# A helical minibinder on the surface of FlhA

The surface the binder covers on FlhA, a flagellar biosynthesis component from Eubacteriales, spans a short strand, its adjoining loops and the faces of two helices. Aliphatic and aromatic side chains mingle there with polar groups.

Target sequence: MEKVRASLKRTITRMYCEDGNMKVITLDAGLERTMVNSLARGENGLYLALSPELLQSLIRQVAEESRKFNNLSSPPLILTSQVMRIHFYHLIEQFYPNVRVLSFNEVASNVQIQAIGSLRLEDDLEEKGTA

Starting binder, a 76-residue design of three helices: SRRAKKLFEYAEKFGEKAEKSGDPYKAYRAFQFALAMLMVLREEAEEEEDEEGEELIEEALRLVKKYAKLYKKLLQ

Here is the predicted structure of the unmutated complex.
């Protein structure tokens, strides 16, 4: 699956670039670490076993950050690591089918990436998990 | 709405499978569908609020809590 997406690099870039720039939403490092630590093994492979509270936070943040794309020709783009792309995509697809999730490997090397938003681990969720 | 009804059906389908199999992934899916149902219903209520919509929102909230609890239980 990821090999096919990588081979479509030129098409993906053409779809989402404006003037050589690709505007994206990124994942904050704290959030990405929490998500990696939340990967759980099921019968059919890994899935993101986020707490219900964290999932609800992410859904809200995606909606908020997606509004930054309202005046752009590109749909909302979330840029992730290659490892996280498929898991994050499956997490949010039923909530926001129009949001696109890309990995760094799917973006052509000559494209300027502009982070116009980010998803982060909110402060109250950082403290609740440590008790 | 038709979207909310489909999400309800998927939530219940995966919830039943989770209860029978003990598979935490299926409980997590049920929780996700219930949460999506709630989001759809709240968006619809912002446009036009009615008695049926409020009752469906309460039902979605109950399902979200039910399947979040089932999910946490099955992870143990």

All structures and binding changes here come from computational prediction, and none is measured. Mutations are always in the binder, and the residues they contact belong to the target.

## The central helix and its neighbours

Trial 1 combines Tyr28→Phe, Arg29→Lys and Met39→Ala in the binder's central helix. Tyr28 lies against Tyr47, Leu48, Ala49 and Leu91 and hydrogen-bonds to the backbone of Leu48 and Leu50. Arg29 grazes His90 and Gln94, while Met39 rests on Ile59, Phe95 and Tyr96. Predicted affinity is about unchanged, and the starting design stays. Phe28 forfeits the hydrogen bonds, Lys29 finds no steady partner and Ala39 only brushes Phe95. New bonds from binder Gln32 to the backbone of His90 and Leu91 may compensate.

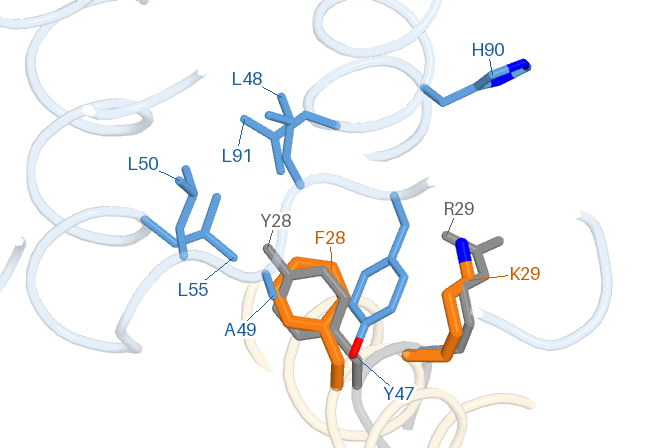
Tyr28→Phe and Arg29→Lys near target Tyr47, Leu48 and Leu91, with old side chains gray, new ones orange and target residues blue. Only one of the repeated predictions is pictured each time, with dashes for its possible hydrogen bonds; only those that persist from model to model count as bonds in the text.

Trial 2 makes Gly53→Ala in the third helix, where the glycine has no steady target contact. Predicted affinity rises, and the variant becomes the running best. Ala53 is equally remote, although binder Phe31 now reaches Gln56 and binder Gln32 loses its bond to Gln94. Alanine favors a helix more than glycine does, so the benefit may come through the fold.

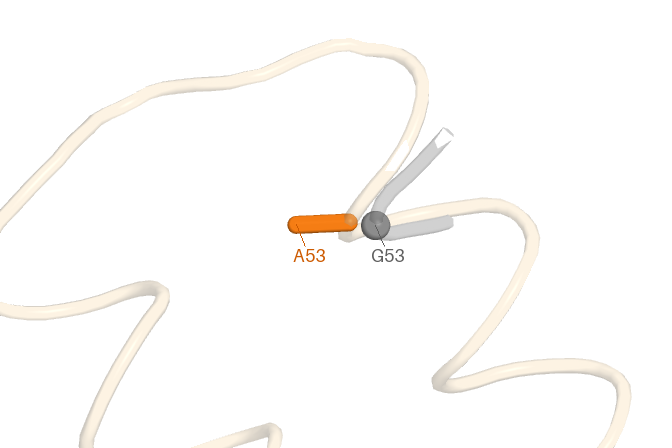
Gly53→Ala, with no target residue close enough to draw.

Trial 3 introduces Arg3→Val, Arg29→Val and Met39→Trp. Arg3, in the first helix, bonds to the backbone of Gln94, Arg29 skims that residue, and Met39 covers Ile59, Phe95 and Tyr96. The set is predicted to impair binding severely and is dropped. No reliable complex emerges, so a lost hydrogen bond and an oversized indole are only possible causes.

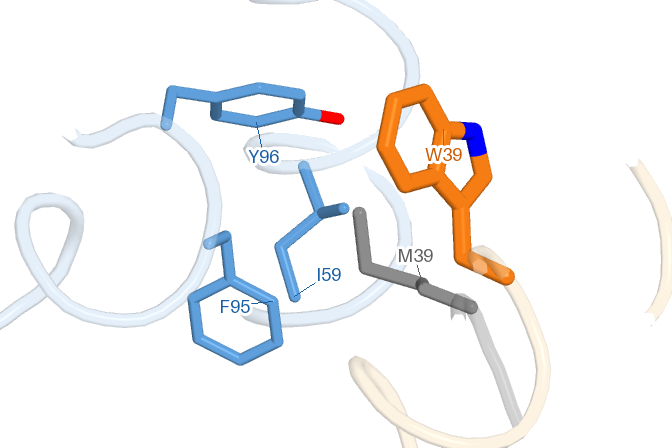
Met39→Trp beside target Ile59, Phe95 and Tyr96.

Trial 4 tests Leu35→Phe, where the leucine sits against Leu55, Gln56 and Phe95. Predicted affinity falls sharply, and the leucine stays. The model cannot place this binder with confidence. The larger, rigid ring may not fit among the neighbours it has in this design.

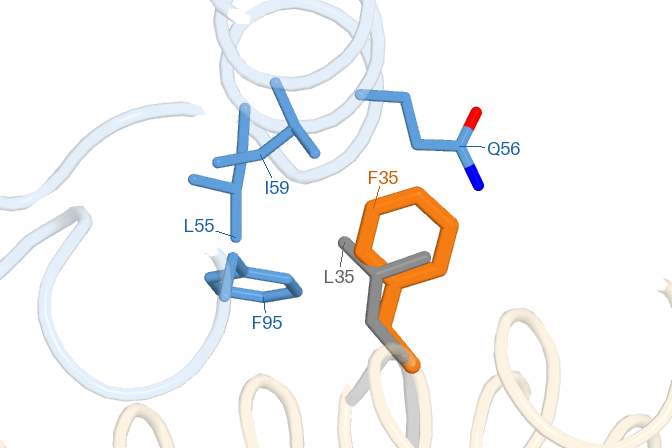
Leu35→Phe among target Leu55, Gln56, Ile59 and Phe95.

Trial 5 pairs Arg29→Gln with Lys72→Ile. Arg29 has only marginal contact with Gln94, whereas Lys72, in the third helix, lies on Pro52 and forms a salt bridge with Glu53. A large loss of predicted affinity follows, and neither is kept. The binding geometry becomes uncertain. Isoleucine cannot make the salt bridge, which may contribute, but the mutations are not separated.

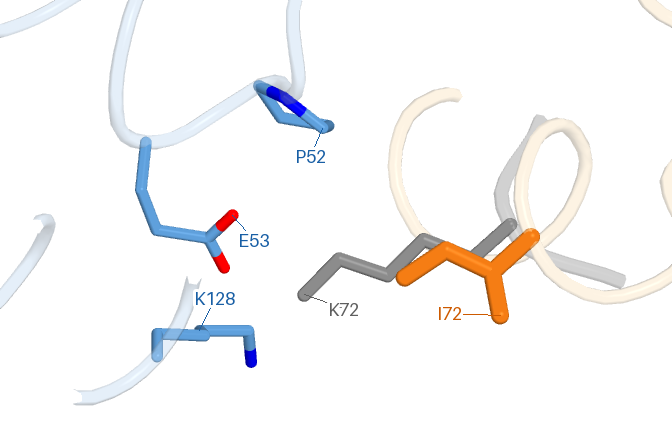
Lys72→Ile near target Pro52 and Glu53, with the variant overlaid on the earlier design's pose.

Trial 6 makes Phe31→Ile and Ala36→Val. Phe31 spreads across Pro52, Leu55 and Gln56, and Ala36 touches Phe95. The pair is predicted to impair binding greatly and is set aside. No dependable arrangement is found. One possibility is that isoleucine cannot cover the start of this target helix as a flat ring does.

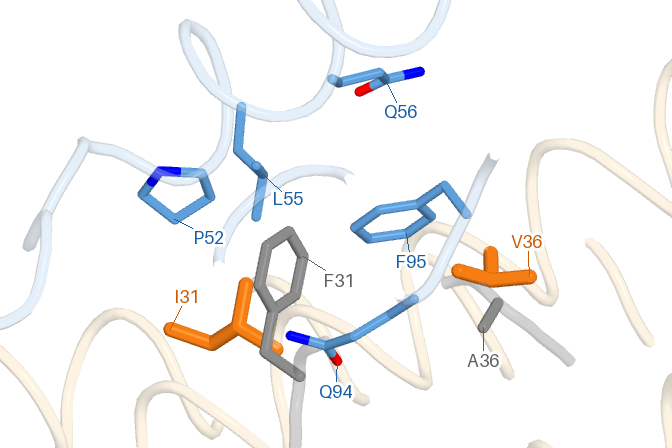
Phe31→Ile and Ala36→Val with target Pro52, Leu55, Gln56 and Phe95.

## The strand edge and the Phe95 patch

Trial 7 combines Tyr28→Gln with Ala36→Val. Tyr28 now contacts Tyr47, Ala49 and Leu50, bonding to the backbone of Leu50, while Ala36 meets Phe95. The pair is predicted to improve binding and enters the running best. Gln28 lies against Tyr47 and Leu55 and bonds to the backbone of Leu48, and Val36 touches Gln94 as well as Phe95. Binder Tyr71 picks up the bond to Leu50. A slimmer polar residue may suit the strand edge, though neither mutation is isolated. Valine is evidently tolerated at 36 here, which shifts suspicion in trial 6 toward Phe31→Ile.

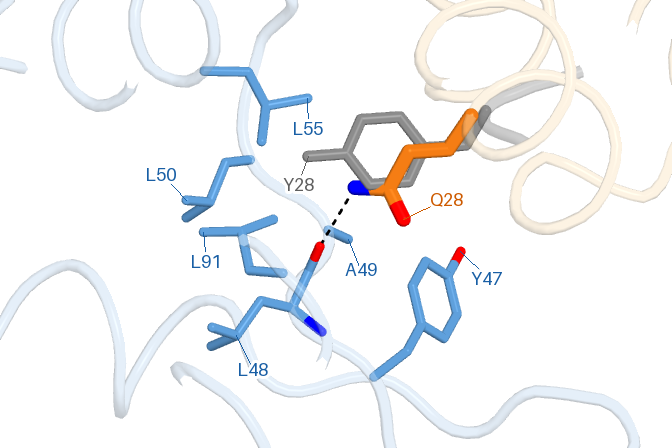
Tyr28→Gln beside target Tyr47, Leu48, Leu50 and Leu55.

Trial 8 brings Arg29→Met, Gln32→Val and Phe33→Gly. Arg29 grazes Gln94, Gln32 rests on Phe95, and Phe33 leans on Gln94. Predicted affinity rises, and all three are carried forward. Met29 settles on Leu91 and Phe95, Val32 meets Leu55, Ile59 and Phe95, and Gly33 just brushes Phe95. From the binder's first helix, Leu7 now reaches that ring and Arg3 bonds to its backbone. Together, the mutations appear to give Phe95 a roomier, more nonpolar pocket.

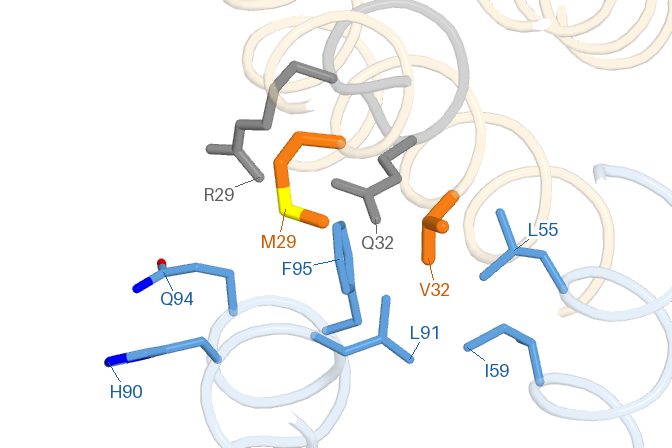
Gln32→Val and Arg29→Met facing target Leu55, Ile59, Leu91 and Phe95.

Trial 9 makes Val32→Trp and Gly33→Gln, replacing the valine against Leu55, Ile59 and Phe95 and the glycine beside Phe95. Predicted affinity falls steeply, so the running best stands. Trp32 keeps the valine's partners and adds packing and a backbone bond with Leu91, while Gln33 bonds to Gln94. Yet binder Arg3, Leu7 and Met29 all lose Phe95. The added bulk probably crowds the pocket, at a cost the new bonds do not repay.

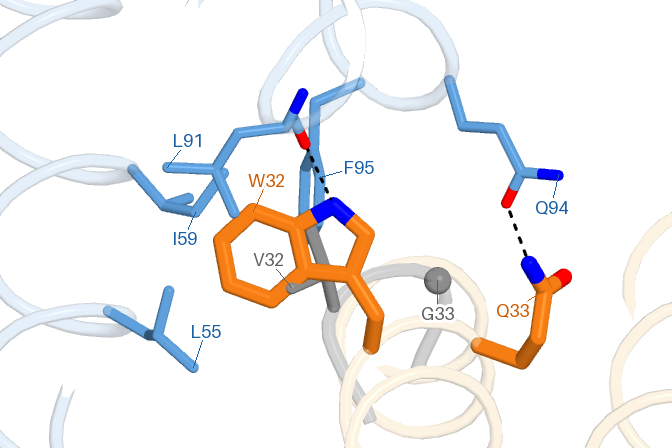
Val32→Trp and Gly33→Gln near target Leu55, Leu91, Gln94 and Phe95.

## The binder's first helix and loop

Trial 10 tests Tyr10→His, where the tyrosine lies over Gln94 and Phe95. Predicted affinity holds about level, and the mutation is not adopted. His10 has no steady target contact, suggesting that packing at this position contributes little.

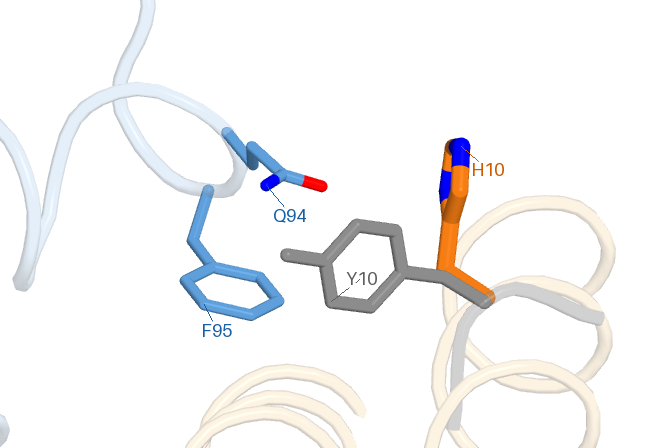
Tyr10→His near target Gln94 and Phe95.

Trial 11 joins Leu7→His with Tyr10→Val. Both original residues contact Phe95, and Tyr10 also contacts Gln94. Little changes in predicted binding, and the running best remains. His7 and Val10 both reach Phe95. Binder Arg3 and Met29 lose that residue, while binder Asp23 and Tyr25 gain backbone bonds to Glu43 and His90, respectively. The gains and losses may cancel.

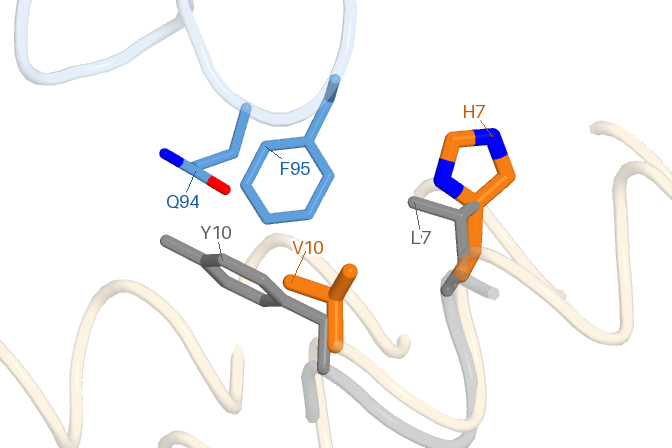
Leu7→His and Tyr10→Val beside target Gln94 and Phe95.

Trial 12 makes Asp23→Tyr and Phe31→Leu. Asp23, in the loop before the central helix, touches the like-charged target Glu43, and Phe31 covers Pro52 and Leu55. Predicted affinity drops heavily, and both are discarded. No trustworthy complex is obtained. Any relief of charge repulsion may be outweighed by bulk in the loop or by loss of the ring at 31, which this variant shares with trial 6.

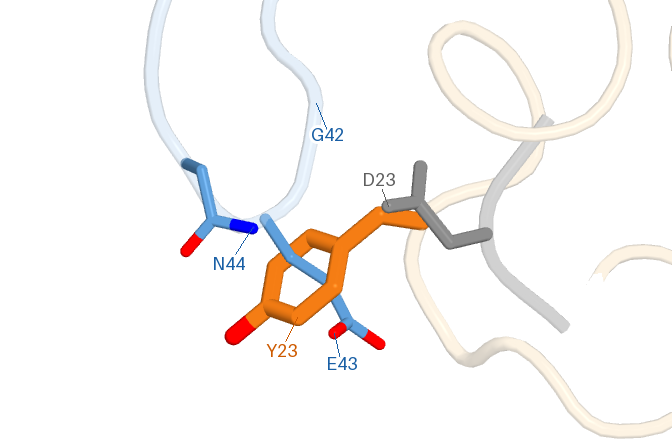
Asp23→Tyr near target Gly42, Glu43 and Asn44, with the variant overlaid on the earlier design's pose.

## From Phe95 across to Pro52

Trial 13 combines Lys13→Glu, at a first-helix position with no steady target contact, and Gly33→Ala, where the glycine skims Phe95. The pair is predicted to leave binding much the same and is not retained. Glu13 stays clear of the target, while Ala33 packs against Phe95. The pocket seems to have room for a methyl group.

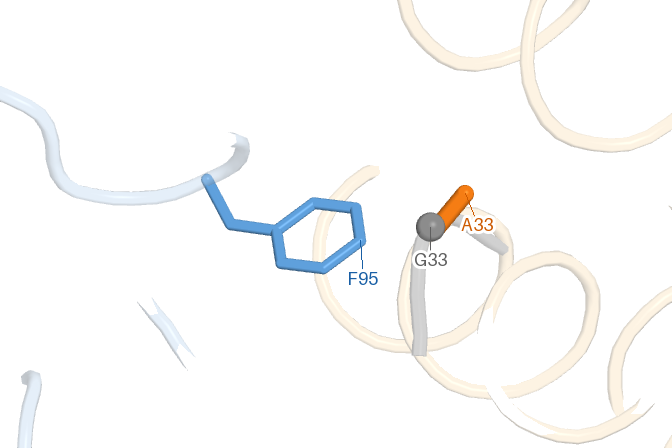
Gly33→Ala next to target Phe95.

Trial 14 makes Met29→Gln and Glu51→Asp. Met29 rests on Leu91 and Phe95, whereas Glu51, in the third helix, has no lasting target partner. Predicted affinity is essentially unmoved, leaving the running best in place. Asp51 also stays away, while Gln29 keeps Phe95 and bonds to the backbone of Leu91, perhaps trading nonpolar contact for a polar one of similar value. Its acceptance here points toward Lys72→Ile in trial 5, although the backgrounds differ.

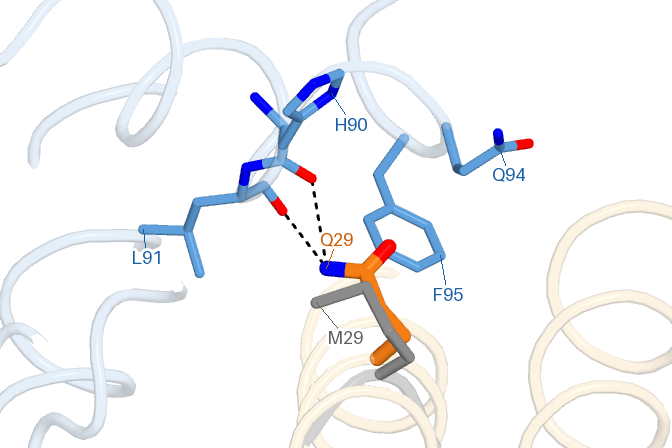
Met29→Gln beside target His90, Leu91, Gln94 and Phe95.

Trial 15 pairs Leu35→Phe with Leu75→Ala. Leu35 by now contacts only Gln56, and Leu75, at the end of the third helix, touches Ala49. The combination is predicted to improve binding and becomes the running best. Phe35 extends over Gln56, Ile59 and Arg60, and Ala75 lightly touches Tyr47 and Ala131. Binder Asp23 and Tyr25 gain backbone bonds to Glu43 and His90, while binder Lys72 loses its salt bridge. The contrast with trial 4 suggests that context decides: the intervening mutations, or the smaller residue at 75, may let the ring lie along the target helix.

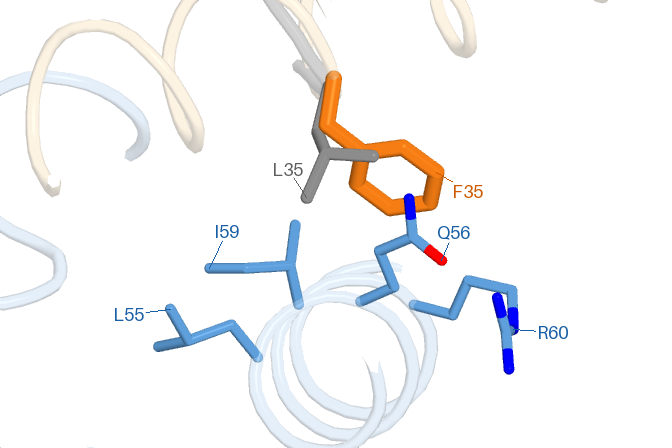
Leu35→Phe alongside target Gln56, Ile59 and Arg60.

Trial 16 makes Tyr71→Phe and Lys72→Leu. Tyr71 bonds to the backbone of Leu50 and packs with Leu50, Pro52, Leu55 and Ala131, while Lys72 lies on Pro52. Predicted affinity falls, and both are rejected. Leu72 keeps Pro52, but Phe71 shifts to Tyr47, Ala49 and Pro52 and has no hydroxyl for the backbone bond. That lost anchor is a plausible cause, though removing the lysine may also matter.

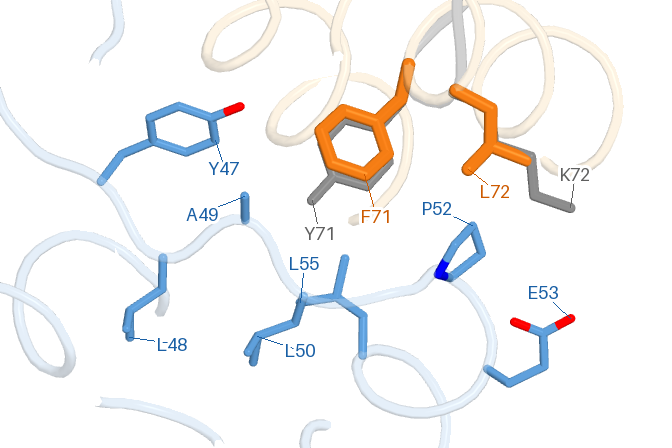
Tyr71→Phe and Lys72→Leu near target Tyr47, Ala49, Leu50 and Pro52.

## The interface as a whole

The best design is that of trial 15, with a confidently modelled interface and predicted affinity far above the start. It carries Tyr28→Gln, Arg29→Met, Gln32→Val, Phe33→Gly, Leu35→Phe, Ala36→Val, Gly53→Ala and Leu75→Ala.

Final sequence: SRRAKKLFEYAEKFGEKAEKSGDPYKAQMAFVGAFVMLMVLREEAEEEEDEEAEELIEEALRLVKKYAKLYKKLAQ

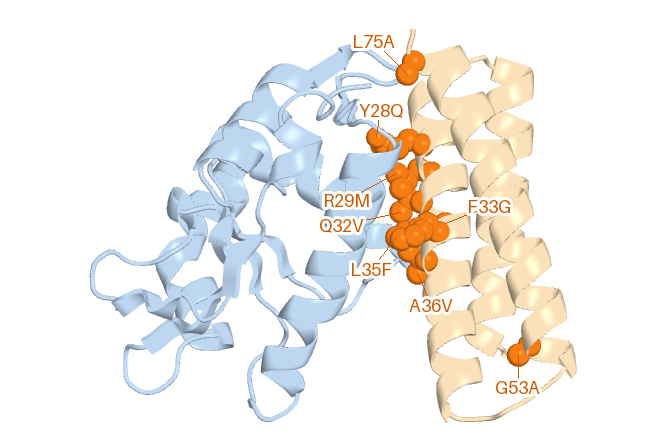
The final complex, with the target pale blue, the binder pale orange and side chains that differ from the start as orange spheres.

The predictions favor a largely nonpolar pocket around target Phe95, with valine at binder positions 32 and 36, glycine or alanine at 33, and methionine or glutamine at 29. Along the target helix from Pro52 to Arg60, they favor phenylalanine at 31, and at 35 where its surroundings allow. Near the strand edge, they favor side chains that hydrogen-bond to exposed backbone, as binder Gln28 does with Leu48 and Tyr71 with Leu50. Binder positions 7 and 10 appear more forgiving.

The predictions argue against crowding positions 32 and 33 together. Variants that lose the binder's Phe31, Tyr71 or Lys72, or that carry Trp39 or Tyr23, also fare poorly, though always alongside other mutations. Overall, the modelled target prefers room for Phe95, close nonpolar packing along its helices and polar partners for its exposed backbone.